Edits to a minibinder for a Flavobacteriales cytochrome c domain-containing protein

The target is a cytochrome c domain-containing protein from Flavobacteriales, possibly a single domain of it.

Target sequence: MKTKMKTILSVCMLASLLYACTKSDKGPLDCSGIENGTAITDDCGDCHKWMIYNYVTHAVTEIDDTTNALLGATEMFTSPNNPMNPAWNASCTDCNEILNGIAALDTCGTCHSSYMYAPPGGVTPVATLADTAGLEGMFILAGSPLDIANNPSWNNCK

Starting binder sequence: QEYPYRSEKLKAEKTGRNYLKIIFFLPGLPPAIVNINLTDEEVKGDTDKPVKKLEKYVDSFLAQ

Folding the sequences together gives this model.
């Protein structure tokens, strides 16, 4: 009986989750898990909140929900996808500023492209993994052991 | 040299080109990814022969 009670409790918890997905007393969750929140997802899948920007002090403060929020005299709402936000798409933007790019910085601050190696034709730089589709050759990721072993420019600070 | 591998037949969406993506497992190194374009007939066939040709790309790169 007690083993069956634990199984029934697990099923009831699952059913309660499904029941809570019906039209109920809760508003929609944003990507941060906040009810009626205003967070949005970038192109890398990262969740970002709206911000309050003070155009006098240049302070930036995250906010969960822009609805009914009060702004100070020198404050404005700013979307996380604004061009001045360095965090937008940062986790999947490479050192060549390519979204989902596969270039890599070395310790000298030099940005190295990934490439297809296909002798006798040589090497073909590629900006993204998607660009490799239909290009013949061996794919070499910038900064990988295979690249470093065969790229004399890697960490060659002059 | 002969490497263990996995392969996948794919189609490039930009060009419509059929190709084989091969992952060669290299002792002591990260896996090597090699692409080769397939003819319409090769898409339907066994890829073991194309794979053996492509081991030369890996060998050529490692010999540098």
């Amino acid at each position: 009986m007690k083993t069956k009670m634990k199984t029934i409790l697990s099923v009831c918890m699952l059913a309660s989750l499904l029941y809570a997905c019906t039209k109920s007393d809760k508003g929609p969750l944003d990507c941060s898990g906040i009810e009626n929140g205003t967070a949005i997802t970038d192109d890398c899948g990262d969740c970002h909140k709206w911000m309050i920007y003070n155009y006098v002090t240049h302070a930036v403060t995250e906010i969960d929900d822009t609805t009914n929020a009060l702004l100070g005299a020198t404050e404005m709402f700013t979307s996380p996808n604004n061009p001045m936000n360095p965090a937008w798409n940062a986790s999947c933007t490479d050192c060549n500023e390519i979204l989902n790019g596969i270039a890599a910085l070395d310790t000298c601050g030099t940005c190295h492209s990934s490439y297809m190696y296909a002798p006798p034709g040589g090497v073909t730089p590629v900006a993204t993994l998607a660009d490799t589709a239909g290009l013949e050759g061996m794919f070499i990721l910038a900064g990988s052991p295979l690249d470093i072993a065969n790229n004399p420019s890697w960490n060659n600070c002059k | 040299q002969e490497y263990p591998y996995r392969s996948e037949k794919l189609k490039a969406e930009k060009t419509g080109r059929n190709y084989l993506k091969i992952i060669f497992f290299l002792p002591g190194l990260p896996p090597a990814i090699v692409n080769i374009n397939l003819t319409d007939e090769e898409v339907k066939g066994d890829t073991d022969k194309p794979v053996k040709k492509l081991e030369k790309y890996v060998d050529s790169f490692l010999a540098q």

None of these binders has been made or tested, and all structures and binding effects are computed predictions.

Y19L replaces a tyrosine on the binder's second strand that rests against target A133 and G134. Does this variant gain or lose predicted affinity? It loses a great deal, and the starting design stays. The variant cannot be placed on the target with confidence. A flat aromatic ring probably covers the exposed backbone of this alanine-glycine stretch in a way that a shorter, branched leucine cannot.

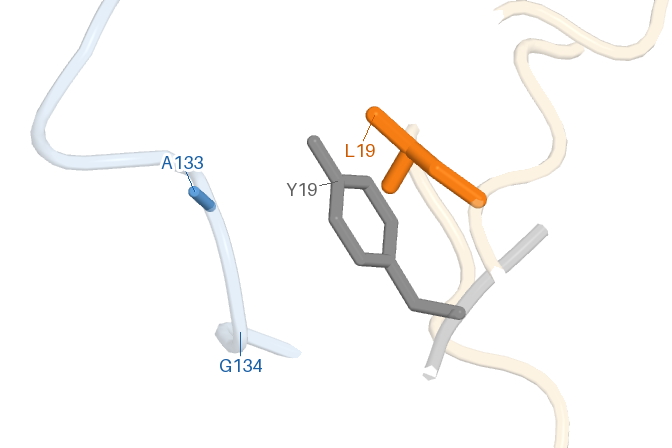
Y19L beside target A133 and G134, with the old side chain gray, the new one orange and target residues blue. Throughout, dashed lines are the polar contacts of just the one model drawn; only those that persist from model to model count as bonds in the text.

A12L+I33F+N37F changes three binder strand residues. A12 touches target A133, I33 lies against target F139 and pairs with its backbone, and N37 hydrogen-bonds to target G134 and E136. Is the variant expected to enhance binding? No, it reduces predicted binding and is dropped. No reliable bound arrangement emerges. Larger side chains may crowd the interface, and phenylalanine lacks asparagine's hydrogen-bonding amide, but no single edit can be blamed.

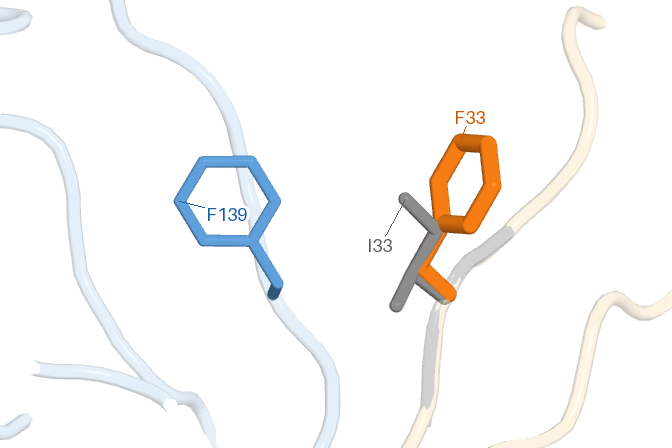
I33F beside target F139.

In I23T+I36V+K44A, binder I36 only grazes target E136, while I23 on the second strand and K44 on the first helix have no lasting target contact. In which direction does predicted affinity shift? Upward, and this becomes the best design so far. V36 still only grazes E136, and T23 and A44 stay clear of the target. The contacts do not explain the gain, which could come from an effect on the binder's own fold.

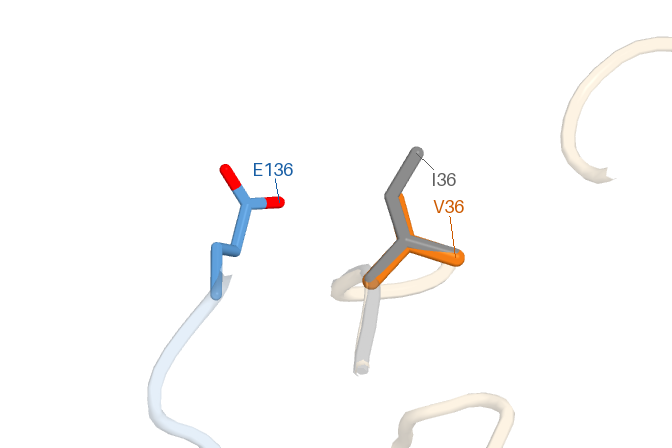
I36V beside target E136.

R6K alters a residue on the binder's first strand that lies away from the target. True or false: relative to the best design so far, it is predicted to favor binding? False; predicted binding is about the same, and R6 stays. Lysine makes no steady contact either, and keeping the positive charge probably leaves this surface much as it was.

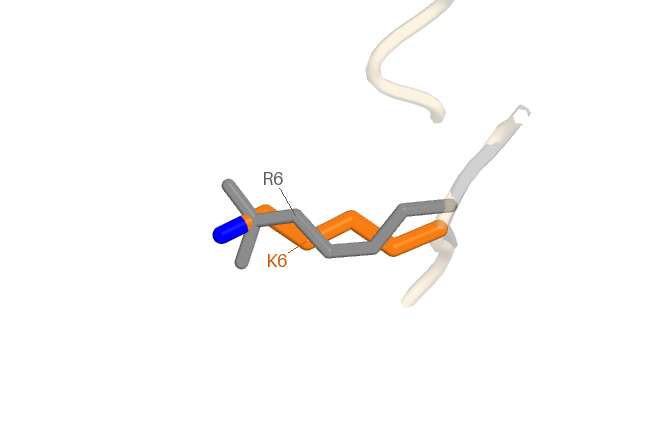
R6K, with no target residue close enough to draw.

I33M+Q64L changes the binder residue paired with target F139 and the terminal glutamine, which leans on target Y117. For predicted binding, is it an upgrade or a downgrade? Neither, so it is set aside. M33 keeps both the backbone bond and the packing with F139, suggesting that a flexible hydrophobic chain can stand in for isoleucine. L64 shifts to target N150, and binder S60 loses its hydrogen bond to Y117, with no apparent net cost.

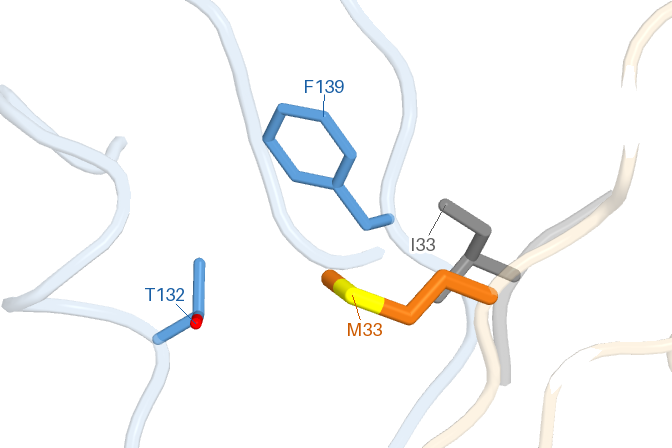
I33M beside target T132 and F139.

I22V+K56E edits the binder's second strand and second helix, at positions with no steady hold on the target. Does the variant gain or lose predicted affinity? It gains, and both edits are carried forward. Neither new residue settles against the target, and binder N37 even loses its backbone hydrogen bond to target E136. The cause may be altered internal packing or surface charge, since the contacts offer no explanation.

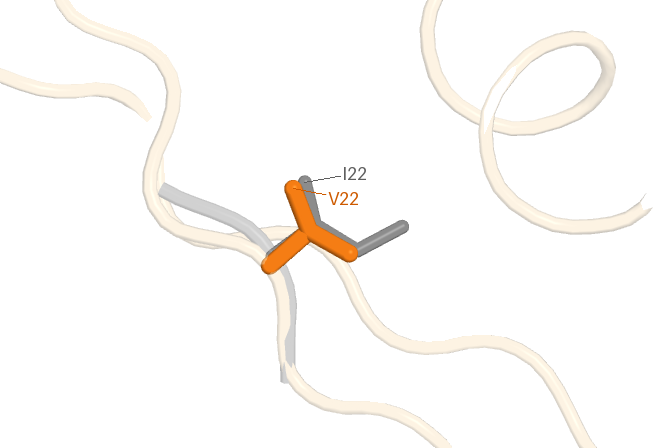
I22V, with no target residue near enough to show.

In P30A+K53Y, the binder's loop residue P30 touches target P145, and its helix residue K53 forms a salt bridge with target E136. Does the variant enhance modelled binding? No, it is essentially unaltered, and the edits are left behind. A30 still touches P145, but Y53 gives up the salt bridge. Elsewhere in the binder, N37 regains its bond to E136, F61 reaches target Y115, and N35 loses a hydrogen bond to target L135. These changes may offset one another, or the salt bridge may contribute little.

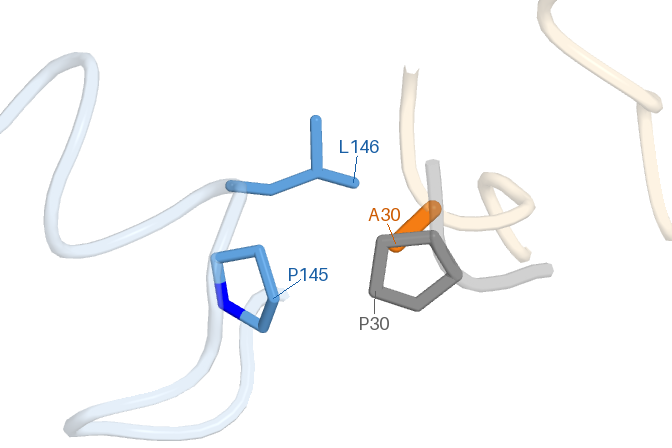
P30A beside target P145 and L146.

V34S+V58M+Q64L involves binder V34, which lies against target G137 and M138, V58, which also meets M138, and Q64, here touching target Y117 and N150. Which way is affinity expected to move? Neither way, and the best design so far stands. S34 keeps only the M138 contact, while M58 and L64 keep their partners. Binder Y57 now also touches M138, and N37 recovers its bond to target E136. The area around M138 seems able to absorb a smaller side chain alongside a longer one.

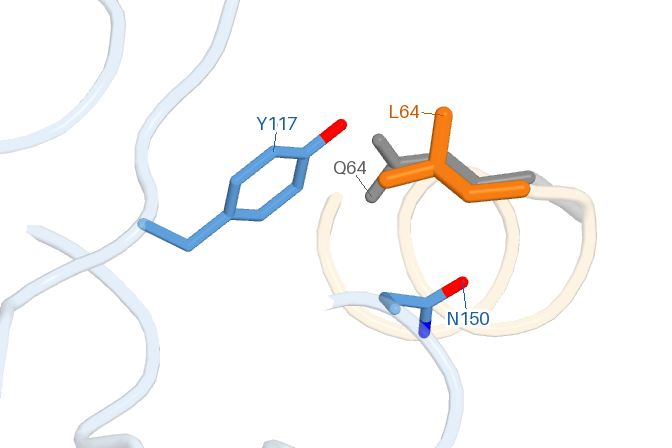
Q64L beside target Y117 and N150.

A12Y puts an aromatic ring on the binder's first strand, where alanine touches target A133. True or false: it is predicted to favor binding? False; it is predicted to disfavor binding, and alanine stays. Y12 covers target A133 and G134 and hydrogen-bonds to the G134 backbone, and binder F61 picks up target Y115. However, binder Y19 loses its contacts with both A133 and G134, and N35 loses its hydrogen bond to target T132. The new ring appears to displace the tyrosine already serving this patch.

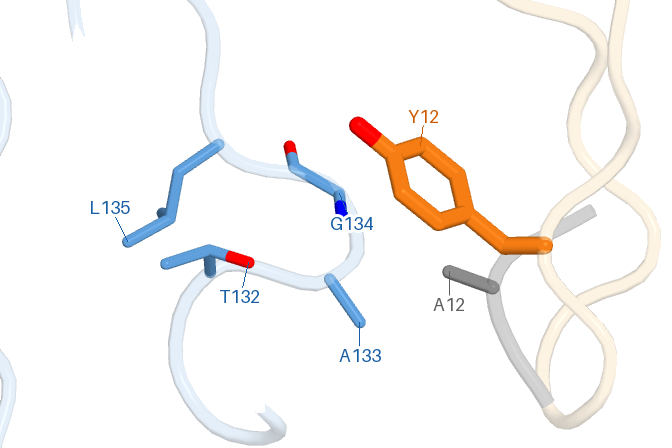
A12Y beside target T132, A133, G134 and L135.

V22I+V36I+A44K restores three starting residues. Of those being replaced, only binder V36 brushes the target, at E136. Is this a predicted upgrade or downgrade? It is a sideways move and is not adopted. I36 sits more firmly against E136, while I22 and K44 remain out of contact. Binder K14 gains a salt bridge to target D131 and I33 gains packing against target F139, but N35 loses its bond to target L135. Since the three reversals together cost nothing evident, the earlier gains may owe more to I23T and K56E, though neither is tried alone.

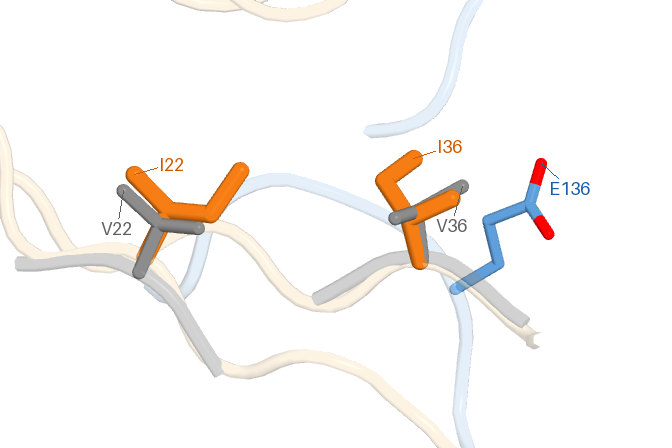
V36I and V22I, with target E136 drawn.

L54A shortens a side chain on the binder's second helix that has no regular contact with the target. Does the variant gain or lose computed affinity? It gains, and becomes the best design so far. A54 does not touch the target either, but binder N37 regains its backbone hydrogen bond to target E136. That bond also returns in variants that bring no gain, so it is unlikely to be the whole reason. A small, helix-favoring alanine may let the helix settle better against the rest of the binder.

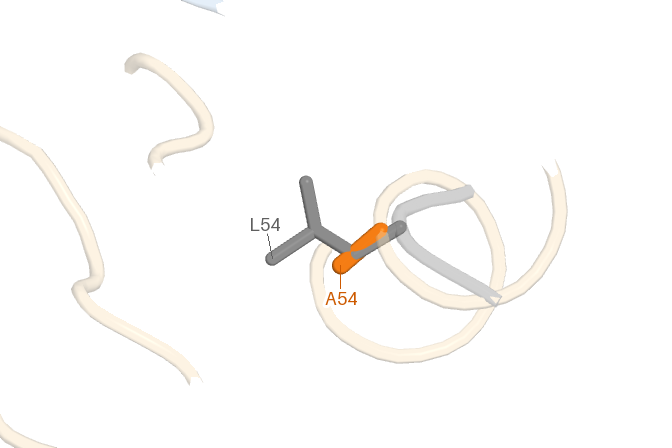
L54A, with no target residue within drawing distance.

R6K+E55R changes two binder residues that stand off from the target, on the first strand and second helix. Is it expected to enhance binding? No, predicted binding hardly changes, and neither edit is kept. K6 and R55 find no steady partner on the target, which probably explains why even a charge reversal goes unnoticed.

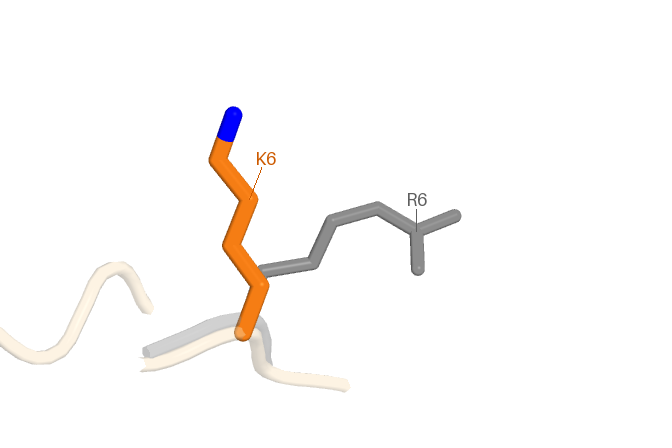
R6K, with no target residue nearby to draw.

In V34Y+Y57L+F61L, binder V34 touches target M138. Binder Y57 lies across target A118, P119, E136 and G137 and hydrogen-bonds to E136, while F61 nestles among target Y117, M138, I140, L146 and N150. In which direction does predicted affinity shift? Steeply downward, and the variant is discarded. Y34 adds target G137, but L57 touches only Y117 and P119, and L61 keeps only Y117 and M138. Binder S60 and Q64 also let go of Y117, although N37 gains packing against E136. The leucines probably cannot fill the space the two rings occupied, and the bulkier Y34 may push the helix away. The edits come together, so their shares are unknown.

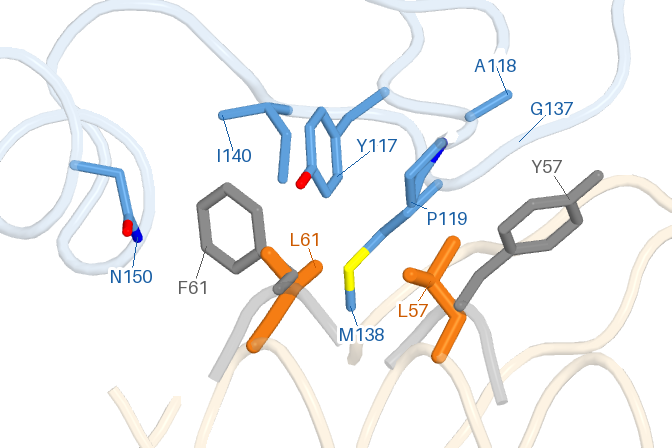
F61L and Y57L among target Y117, A118, P119, G137, M138, I140 and N150.

L62I changes a residue on the binder's second helix that just reaches target L146. True or false: the model favors its binding over the best design so far? False; predicted binding is about equal, and leucine remains. I62 has no steady target contact, which suggests that the faint touch on L146 matters little.

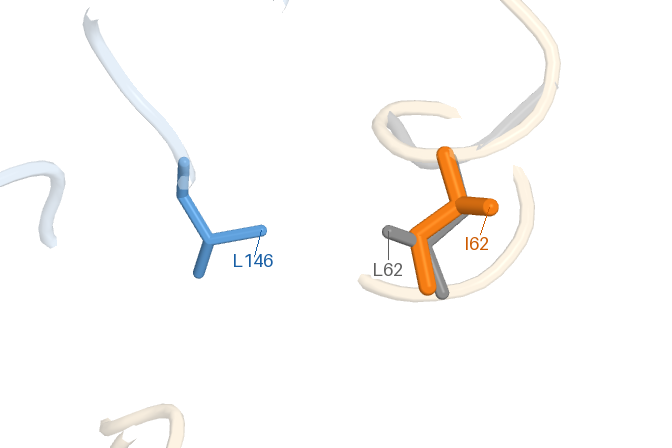
L62I near target L146.

S60H replaces the binder helix serine that touches and hydrogen-bonds to target Y117. For expected binding, is it an upgrade or a downgrade? Neither, and serine is retained. H60 keeps both interactions and also reaches target P119. Histidine seems to fill the same polar role, with no evident benefit from the added contact.

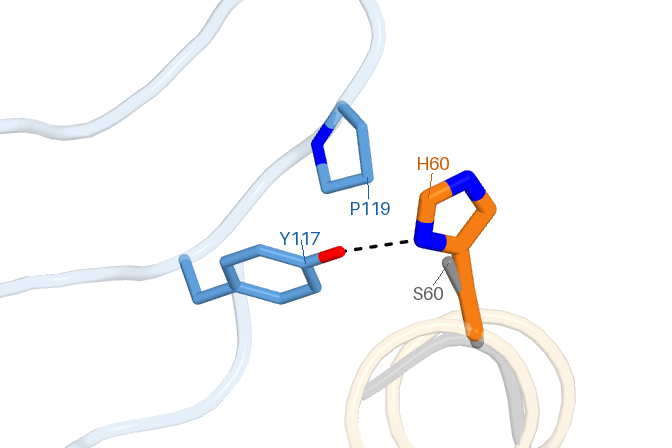
S60H beside target Y117 and P119.

Q64R puts a positive charge on the binder's last residue, where glutamine rests on target Y117. Does the variant gain or lose predicted affinity? Neither, so the edit is not taken up. R64 rests on Y117 too and forms no salt bridge. This chain end is probably flexible enough to accept various side chains.

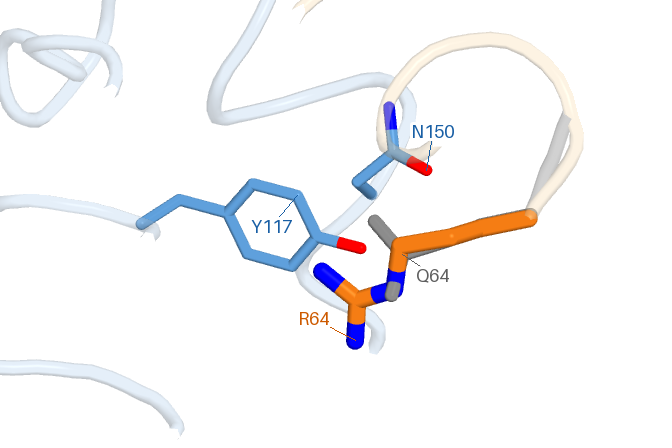
Q64R beside target Y117 and N150.

The best design overall carries I22V+I23T+I36V+K44A+L54A+K56E. It is predicted to bind far better than the starting design, with a confidently modelled interface, although none of the six edited residues makes a substantial target contact.

Final binder sequence: QEYPYRSEKLKAEKTGRNYLKVTFFLPGLPPAIVNVNLTDEEVAGDTDKPVKKAEEYVDSFLAQ

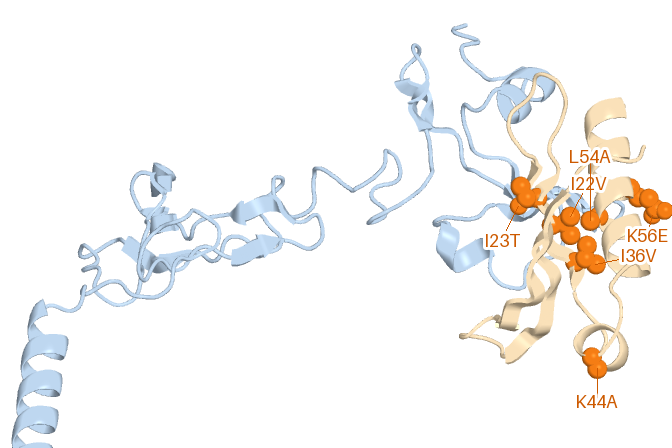
The final complex, with the target pale blue, the binder pale orange and the side chains that differ from the start as orange spheres.

For this target, the predictions favor a binder strand that pairs with the target's backbone, through I33 to target F139 and N35 to target G137. N35, never edited here, also hydrogen-bonds to target T132 and L135, and binder N37 bonds to target E136. They favor tyrosine at binder position 19 over target A133 and G134, with a small residue at 12 to leave it room. On the second helix they favor aromatic side chains, with Y57 along target A118, P119, E136 and G137, and F61 in the largely hydrophobic patch of target Y117, M138, I140 and L146.

Binder positions 30, 53, 58, 60, 62 and 64 appear more forgiving, and the predicted gains come from smaller or more polar residues and a charge reversal away from the main contacts. The predictions argue against leucine at 19, tyrosine at 12, enlarging 12, 33 and 37 together, and trading both helix rings for leucines while enlarging 34.